Student: The target is a thioredoxin from Bacillaceae, and the site is a mostly helical surface mixing nonpolar and polar side chains. The binder is a nanobody.

Target sequence: MQQVTKEQLQQSNYFLYIYTPLCGTCNLAKSMLLKMEQMQKQELFLEMNASLHPEFMQTYQIESVPCLLIKKDGELVEKMYAFRDVANIYQHLIMHRPELFSFQ

Starting nanobody: ELQLVESGGGLVQAGGSLTVSCAASGFNFRTYVLGWSRQAPGKERELVAMINPRGGTLYADTVEGRFTISRDNAKNTLYLQMNSLKPEDTAMYYCVAVVRRYSGGRRTVGEYWGQGTQVTVSG

Computed backbone of the complex, before any changes:
């Protein structure tokens, strides 16, 4: 999972995993996202250490970590704080970005 | 309507093998994201394995290397081959499908579950 760059934050579409190094539940959340990348055989998620990006946290009103931020066509369409299980997370990704999962 | 019917559960000795199956009724089986979930008595449901339309798979850490998920799109059937079974694998095993659908002119995603098949590992 790649640390997000300034250039990538300018893109119209991304999945952004937001964490802190001291967050006990963040490792479990990251492991679920990595299992999804393994299943898809592709990198899907960018990551951001919230402690290094206070202006971003304020601008997008990130209330807690872990958080999965979904941007589609230039718009923030979801902030996910509940990492219940891989199937649930996958369902939310398919709902917003079905083209990435080839459900044609 | 989409229906999922599991079969092939039973009693097996530790170290043994078992295959469970899920027959899906409905159109467009090839487009489904399919999976197996399990629930042991007194525990929460746990994802075991998933397979996407492109054949990509994922497994829970507790079963990786022992279980194999596969799909047969010609038979509309999902499989779970379980090897090196342990008493901890005792659970009700559920087939799950994540399916794209249209409702009110809007694309949505639904989650469908079968009734389950019991796997009991003794020893």
């Amino acid at each position: 999972m790649q640390q997000v760059t300034k250039e990538q934050l300018q893109q119209s579409n991304y999945f952004l995993y937001i964490y802190t190094p001291l967050c006990g539940t963040c490792n479990l959340a990251k492991s679920m996202l990595l299992k999804m990348e393994q299943m898809q055989k592709q990198e899907l998620f960018l990551e951001m250490n919230a402690s290094l990006h206070p202006e971003f946290m304020q601008t997008y009103q990130i209330e807690s970590v872990p958080c999965l931020l979904i941007k589609k066509d230039g718009e923030l369409v979801e902030k996910m704080y509940a990492f219940r299980d891989v199937a649930n997370i996958y369902q939310h990704l398919i709902m917003h970005r079905p083209e990435l999962f080839s459900f044609q | 309507e989409l229906q999922l019917v599991e079969s092939g559960g039973g009693l097996v000795q530790a170290g043994g093998s078992l295959t469970v199956s899920c027959a899906a009724s409905g159109f467009n089986f090839r487009t489904y994201v399919l999976g197996w979930s399990r629930q042991a008595p007194g525990k929460e449901r746990e994802l075991v394995a998933m397979i996407n339309p492109r054949g990509g798979t994922l497994y829970a850490d507790t079963v990786e290397g022992r279980f194999t998920i596969s799909r047969d799109n010609a038979k509309n059937t999902l499989y779970l081959q379980m090897n090196s079974l342990k008493p901890e694998d005792t659970a009700m095993y559920y087939c799950v499908a994540v399916v794209r659908r249209y409702s009110g002119g809007r694309r949505t995603v639904g989650e469908y579950w079968g009734q389950g098949t019991q796997v009991t590992v003794s020893g």

How should I read the comparisons?

Tutor: Every structure and every judgment about binding here comes from computation, not experiment. Each variant is compared with the incumbent, the best design so far. Numbering runs sequentially along each chain, without an antibody scheme.

Student: The starting nanobody has no reliable placement, so its residues have no assignable contacts. What does R54G in CDR2 do?

Tutor: It scores level with the start, which remains the incumbent. Removing this long, charged side chain leaves the placement just as uncertain.

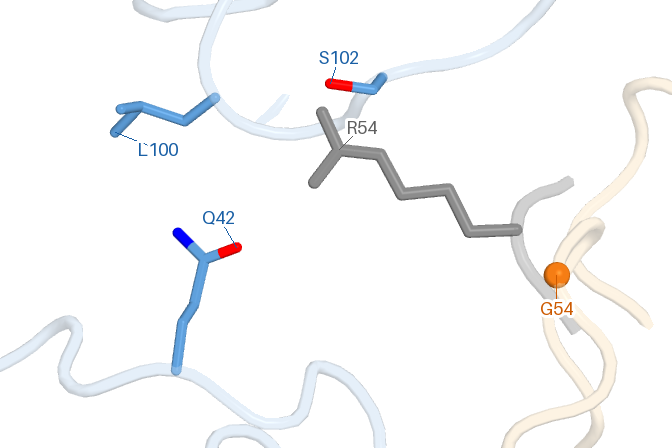
R54G near target Gln42, Leu100 and Ser102, with the old side chain gray, the new one orange and target residues blue. In every panel, a dashed line is a polar contact in that particular model; the discussion ignores those that don't recur across predictions.

Student: And L58E+Y59D, at two more CDR2 positions without known partners?

Tutor: That variant comes out behind in the prediction. Trading a leucine and a tyrosine for acids yields no dependable pose, so contacts cannot explain the decline.

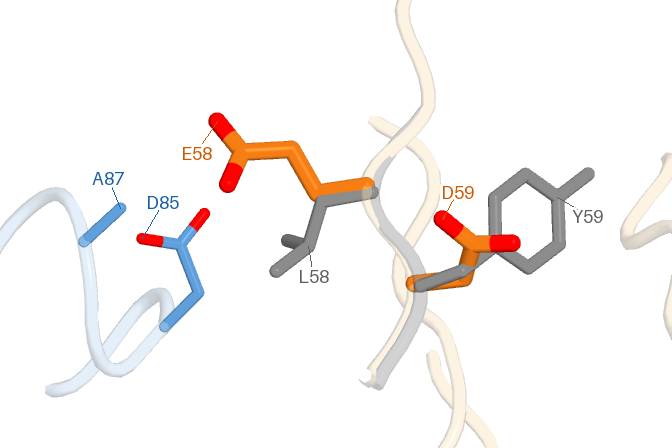
L58E+Y59D near target Asp85 and Ala87, with the old binder laid onto the new pose.

Student: What about R100Q+R107L, replacing two equally unplaced CDR3 arginines?

Tutor: It outperforms the start in silico and becomes the incumbent. A defined pose appears, with binder Gln100 against target Ile94 and Phe103, and binder Leu107 against target Pro98. Less charge may suit this nonpolar patch, though neither substitution can take the credit alone.

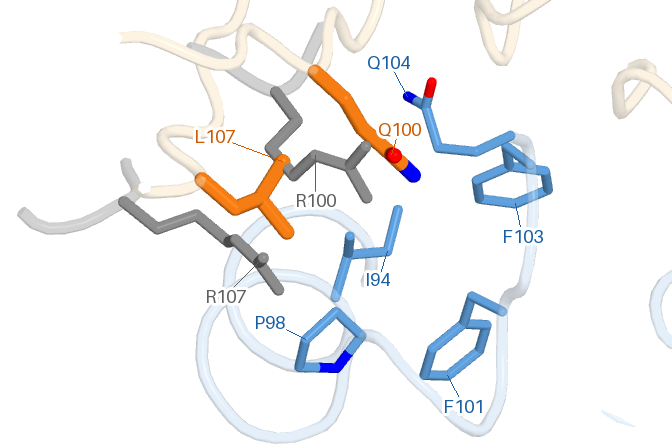
R100Q+R107L near target Ile94, Pro98 and Phe103.

Student: Binder Asn52 rests on target Met39 and hydrogen-bonds to its backbone and to Gln40, while binder Arg54 grazes target Gln40 and Gln42. How does N52L+R54Y fare?

Tutor: It is expected to be a much weaker binder. The placement becomes unreliable, plausibly because leucine cannot make asparagine's hydrogen bonds, although the tyrosine may contribute.

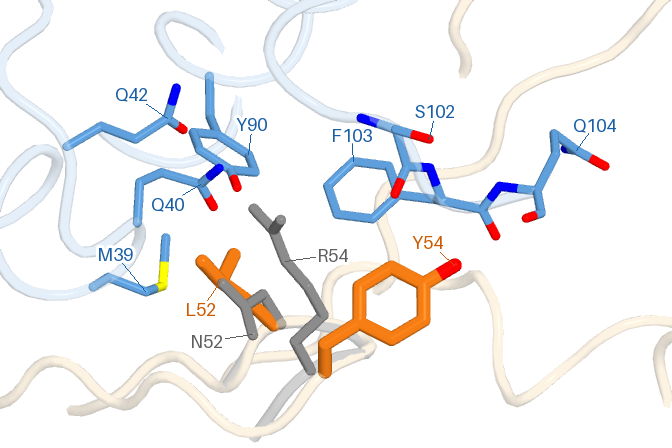
N52L+R54Y laid onto the earlier pose, near target Met39, Gln40, Gln42 and Phe103.

Student: T31A+N52T changes that same asparagine, plus Thr31 in CDR1, which brushes target Phe103. What happens?

Tutor: It scores far below the incumbent, without a trustworthy pose. Threonine is polar, but it is shorter and branched, so it may not reach the same partners. The alanine's effect cannot be separated out.

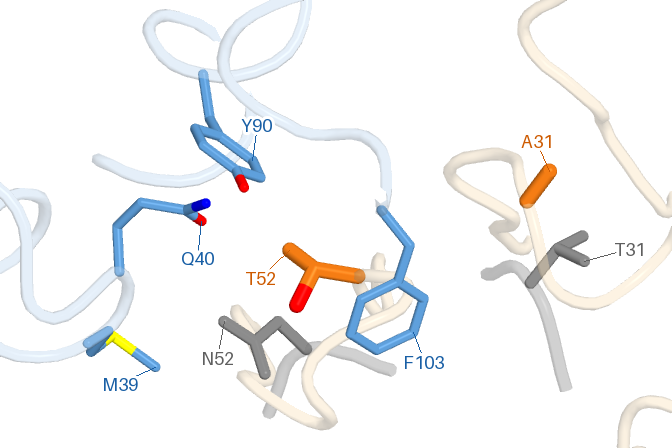
T31A+N52T near target Met39, Gln40 and Phe103.

Student: T31W+V109L also replaces Thr31. Val109 in CDR3 lies against target Gln91, Ile94 and Met95, and its backbone hydrogen-bonds to Gln91. What is the result?

Tutor: The pair is predicted to destabilize the complex greatly, and no clear pose survives. Both side chains grow, so either could crowd the interface.

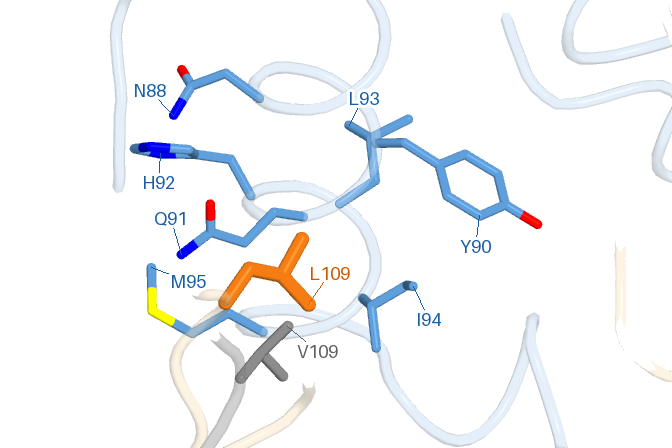
V109L laid onto the earlier pose, near target Gln91, Ile94 and Met95.

Student: Glu111 in CDR3 touches target Ala87 and Asn88, hydrogen-bonds to the Asn88 backbone, and sits near Asp85. What does E111Q do?

Tutor: It is expected to be a much stronger binder and is carried forward. Binder Gln111 still touches target Ala87 and now hydrogen-bonds to Gln91. The amide probably relieves repulsion from target Asp85 while keeping a similar shape and the ability to hydrogen-bond.

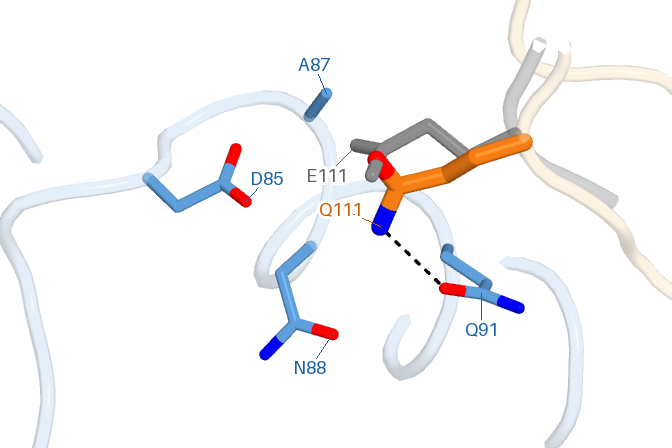
E111Q near target Asp85, Ala87, Asn88 and Gln91.

Student: Gly56 in CDR2 only skims target Met39. How about G56Y?

Tutor: It ties in the prediction, so the incumbent stays. The tyrosine lies against target Met39 and Lys41, and binder Gln111 gains a hydrogen bond to target Asn88. The added contacts bring no evident benefit.

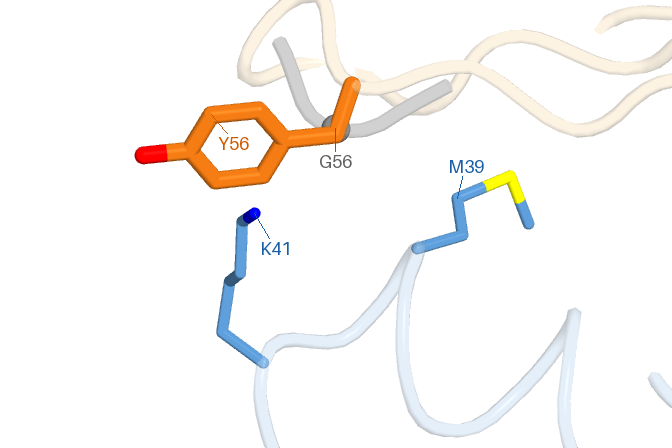
G56Y near target Met39 and Lys41.

Student: N52D+Y59K alters the asparagine bonded to target Met39 and Gln40, and binder Tyr59, whose backbone hydrogen-bonds to target Lys35. Where does it land?

Tutor: Far behind in the prediction, with no settled placement. Aspartate resembles asparagine but cannot donate a hydrogen bond to a backbone carbonyl. The new lysine might also repel target Lys35, so either could be responsible.

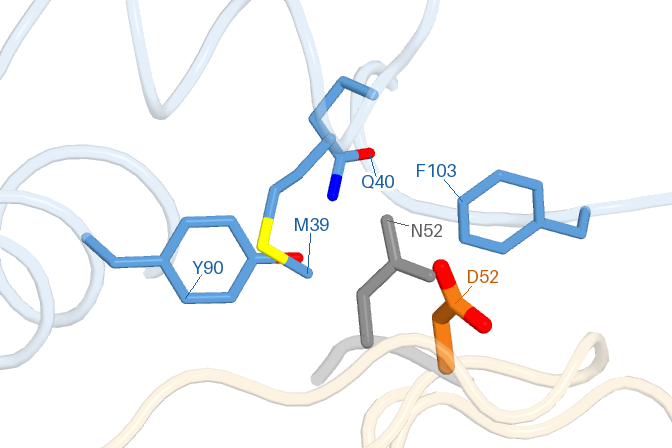
N52D near target Met39 and Gln40.

Student: Met50 in CDR2 contacts target Met39, Val86, Ala87 and Tyr90, and binder Leu107 meets target Pro98. What about M50I+L107V?

Tutor: It underperforms heavily in silico. Val107 still reaches target Pro98, but Ile50 misses target Tyr90. Although binder Leu58 picks up target Val86, the hydrogen bonds to the target's Met39 backbone and Lys35 disappear, and binder Val98 leaves target Ala87. Shorter, beta-branched side chains may subtly reseat the binder.

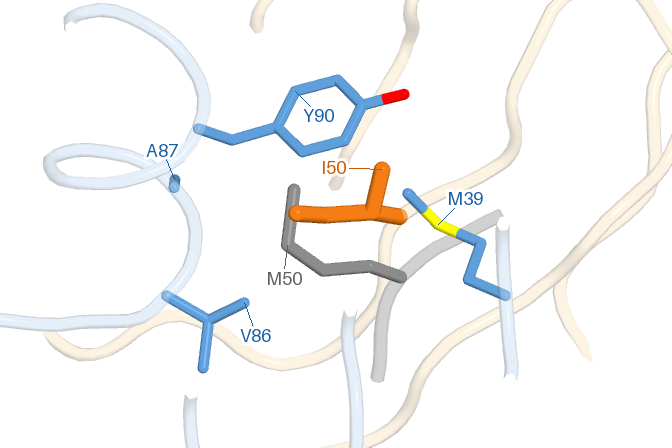
M50I near target Met39, Val86, Ala87 and Tyr90.

Student: In the incumbent, Arg54 leans on target Phe103, and Gln111 engages target Ala87 and Gln91. What follows from R54L+Q111Y?

Tutor: It scores below the incumbent. Leu54 keeps the phenylalanine contact, but Tyr111 finds no lasting partner, and binder Val98 loses target Ala87. The missing glutamine hydrogen bond is a plausible cause, though it is not isolated.

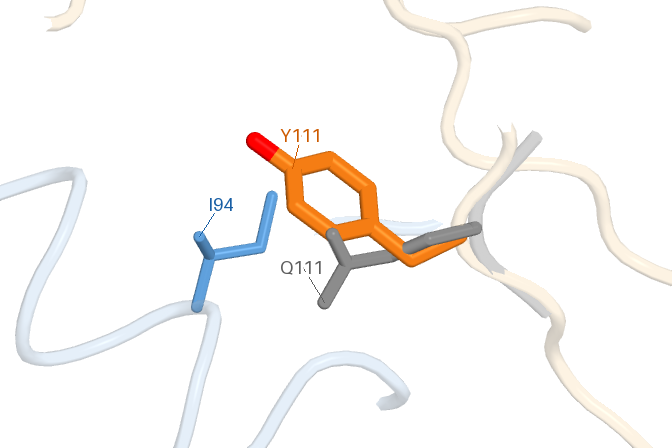
Q111Y near target Ile94, with the old binder laid onto the new pose.

Student: M50I+V109I changes the methionine spanning target Met39 and Tyr90, and the valine beside target Gln91, Ile94 and Met95. How does it do?

Tutor: It is expected to bind much more weakly, and its pose is unresolved. Both positions stay hydrophobic, which suggests that shape matters. Both variants containing M50I fall far behind, but each carries another substitution.

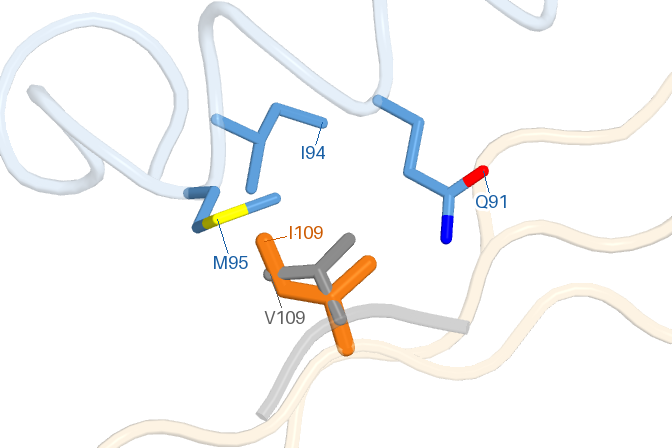
V109I near target Gln91, Ile94 and Met95.

Student: Arg30 in CDR1 has no consistent partner, and binder Gln100 touches target Ile94. What does R30S+Q100R give?

Tutor: It comes out ahead in the prediction and becomes the incumbent. Ser30 makes no regular contact either, while the restored Arg100 meets target Pro98, which binder Leu107 releases. Framework Leu47 gains target Asp85 and Ala87, and binder Leu58 gains target Val86, while binder Val98 and Gln111 lose Ala87. The seating may be better overall, but the credit cannot be divided. Arginine at position 100 is evidently acceptable, hinting that R107L matters more in the earlier pair.

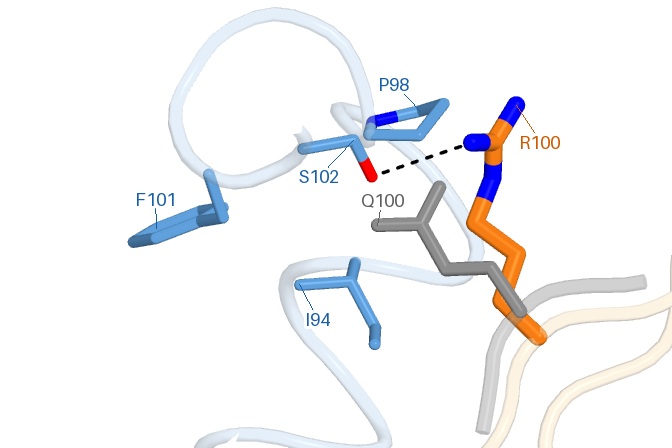
Q100R near target Ile94 and Pro98.

Student: Val98 in CDR3 now sits against target Tyr90 and Gln91. And V98F?

Tutor: It scores about even, and the incumbent stays. Phe98 contacts target Ala87 and Tyr90. Binder Arg100 gains a hydrogen bond to the target's Met95 backbone, while binder Met50 trades target Val86 and Ala87 for Tyr90. The gains and losses perhaps cancel.

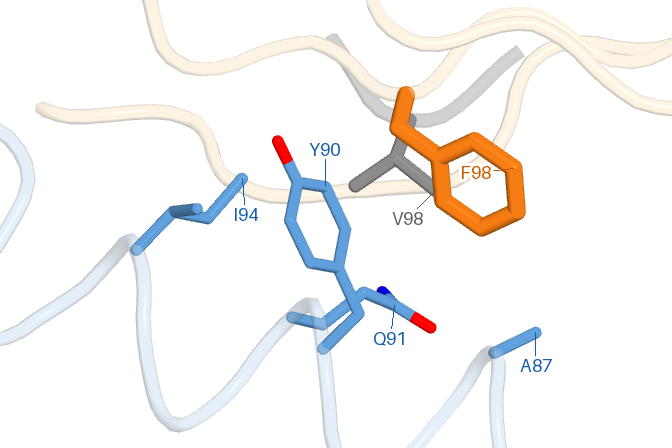
V98F near target Ala87, Tyr90 and Gln91.

Student: Leu58 in CDR2 nestles among target Lys35, Met39 and Val86. What about L58Q?

Tutor: It is predicted to destabilize the complex severely, leaving no credible pose. This single substitution suggests that the spot needs a nonpolar side chain, since an amide would give up water there with little in return.

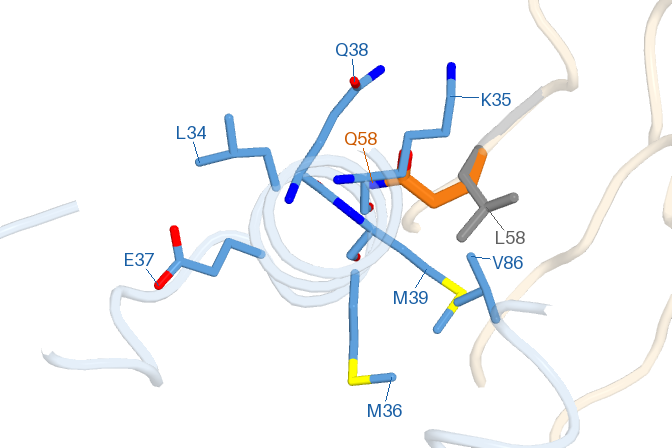
L58Q laid onto the earlier pose, near target Lys35, Met39 and Val86.

Student: G56V+V98L replaces the glycine skimming target Met39 and the valine against target Tyr90 and Gln91. How does it compare?

Tutor: It scores far below the incumbent, and the binder shifts. Val56 has no stable contact, and Leu98 moves to target Ile94. Binder Val33 swaps target Tyr90 for Ile94, and binder Met50 loses target Val86. Bulk alone is a poor explanation, because each position separately tolerates a larger aromatic residue. Branching or the combination may matter.

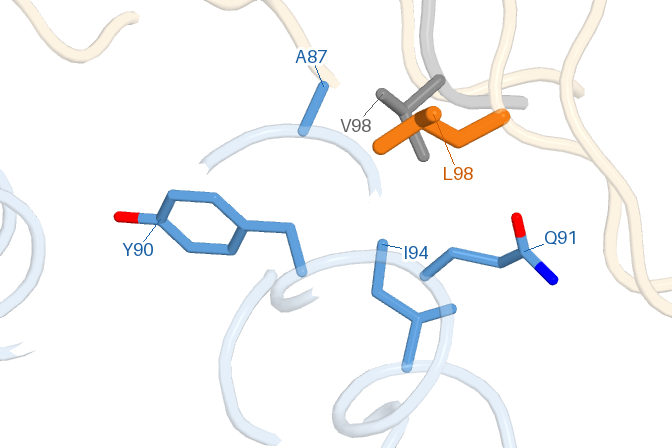
V98L near target Tyr90, Gln91 and Ile94.

Student: Which design is best overall?

Tutor: The one carrying R30S+R107L+E111Q, with position 100 back at arginine. It is expected to be a much stronger binder than the start, and its interface is confidently modelled.

Final sequence: ELQLVESGGGLVQAGGSLTVSCAASGFNFSTYVLGWSRQAPGKERELVAMINPRGGTLYADTVEGRFTISRDNAKNTLYLQMNSLKPEDTAMYYCVAVVRRYSGGRLTVGQYWGQGTQVTVSG

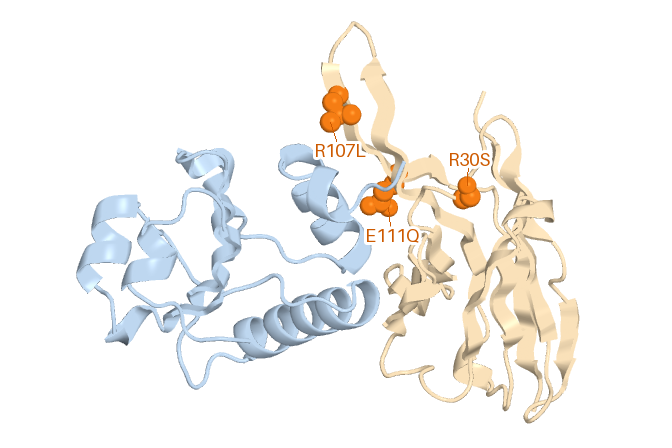
The whole final complex, with the target pale blue, the binder pale orange and side chains that differ from the start as orange spheres.

Student: So what does this target want from a binder?

Tutor: The predictions favor a nonpolar core, with binder Val33, Leu47, Met50 and Leu58 covering target Met39, Val86, Ala87 and Tyr90. Alongside it, binder Val98 and Val109 fit the target helix bearing Tyr90, Gln91, Ile94 and Met95. Binder Pro53 and Arg54 meet target Phe103, and binder Arg100 meets target Pro98.

They also favor neutral amides at two binder positions: Asn52 for target Met39 and Gln40, and Gln111 for target Gln91. Target Lys35 is held by the binder's Tyr59 backbone and a salt bridge from its Asp61.

The clearest things to avoid are an acid at binder position 111, near target Asp85, and a polar replacement for Leu58. Paired substitutions argue, less directly, for keeping Met50, Asn52 and Val109, even over similar residues. Extra aromatic bulk at position 56 or 98 is tolerated but brings no predicted gain.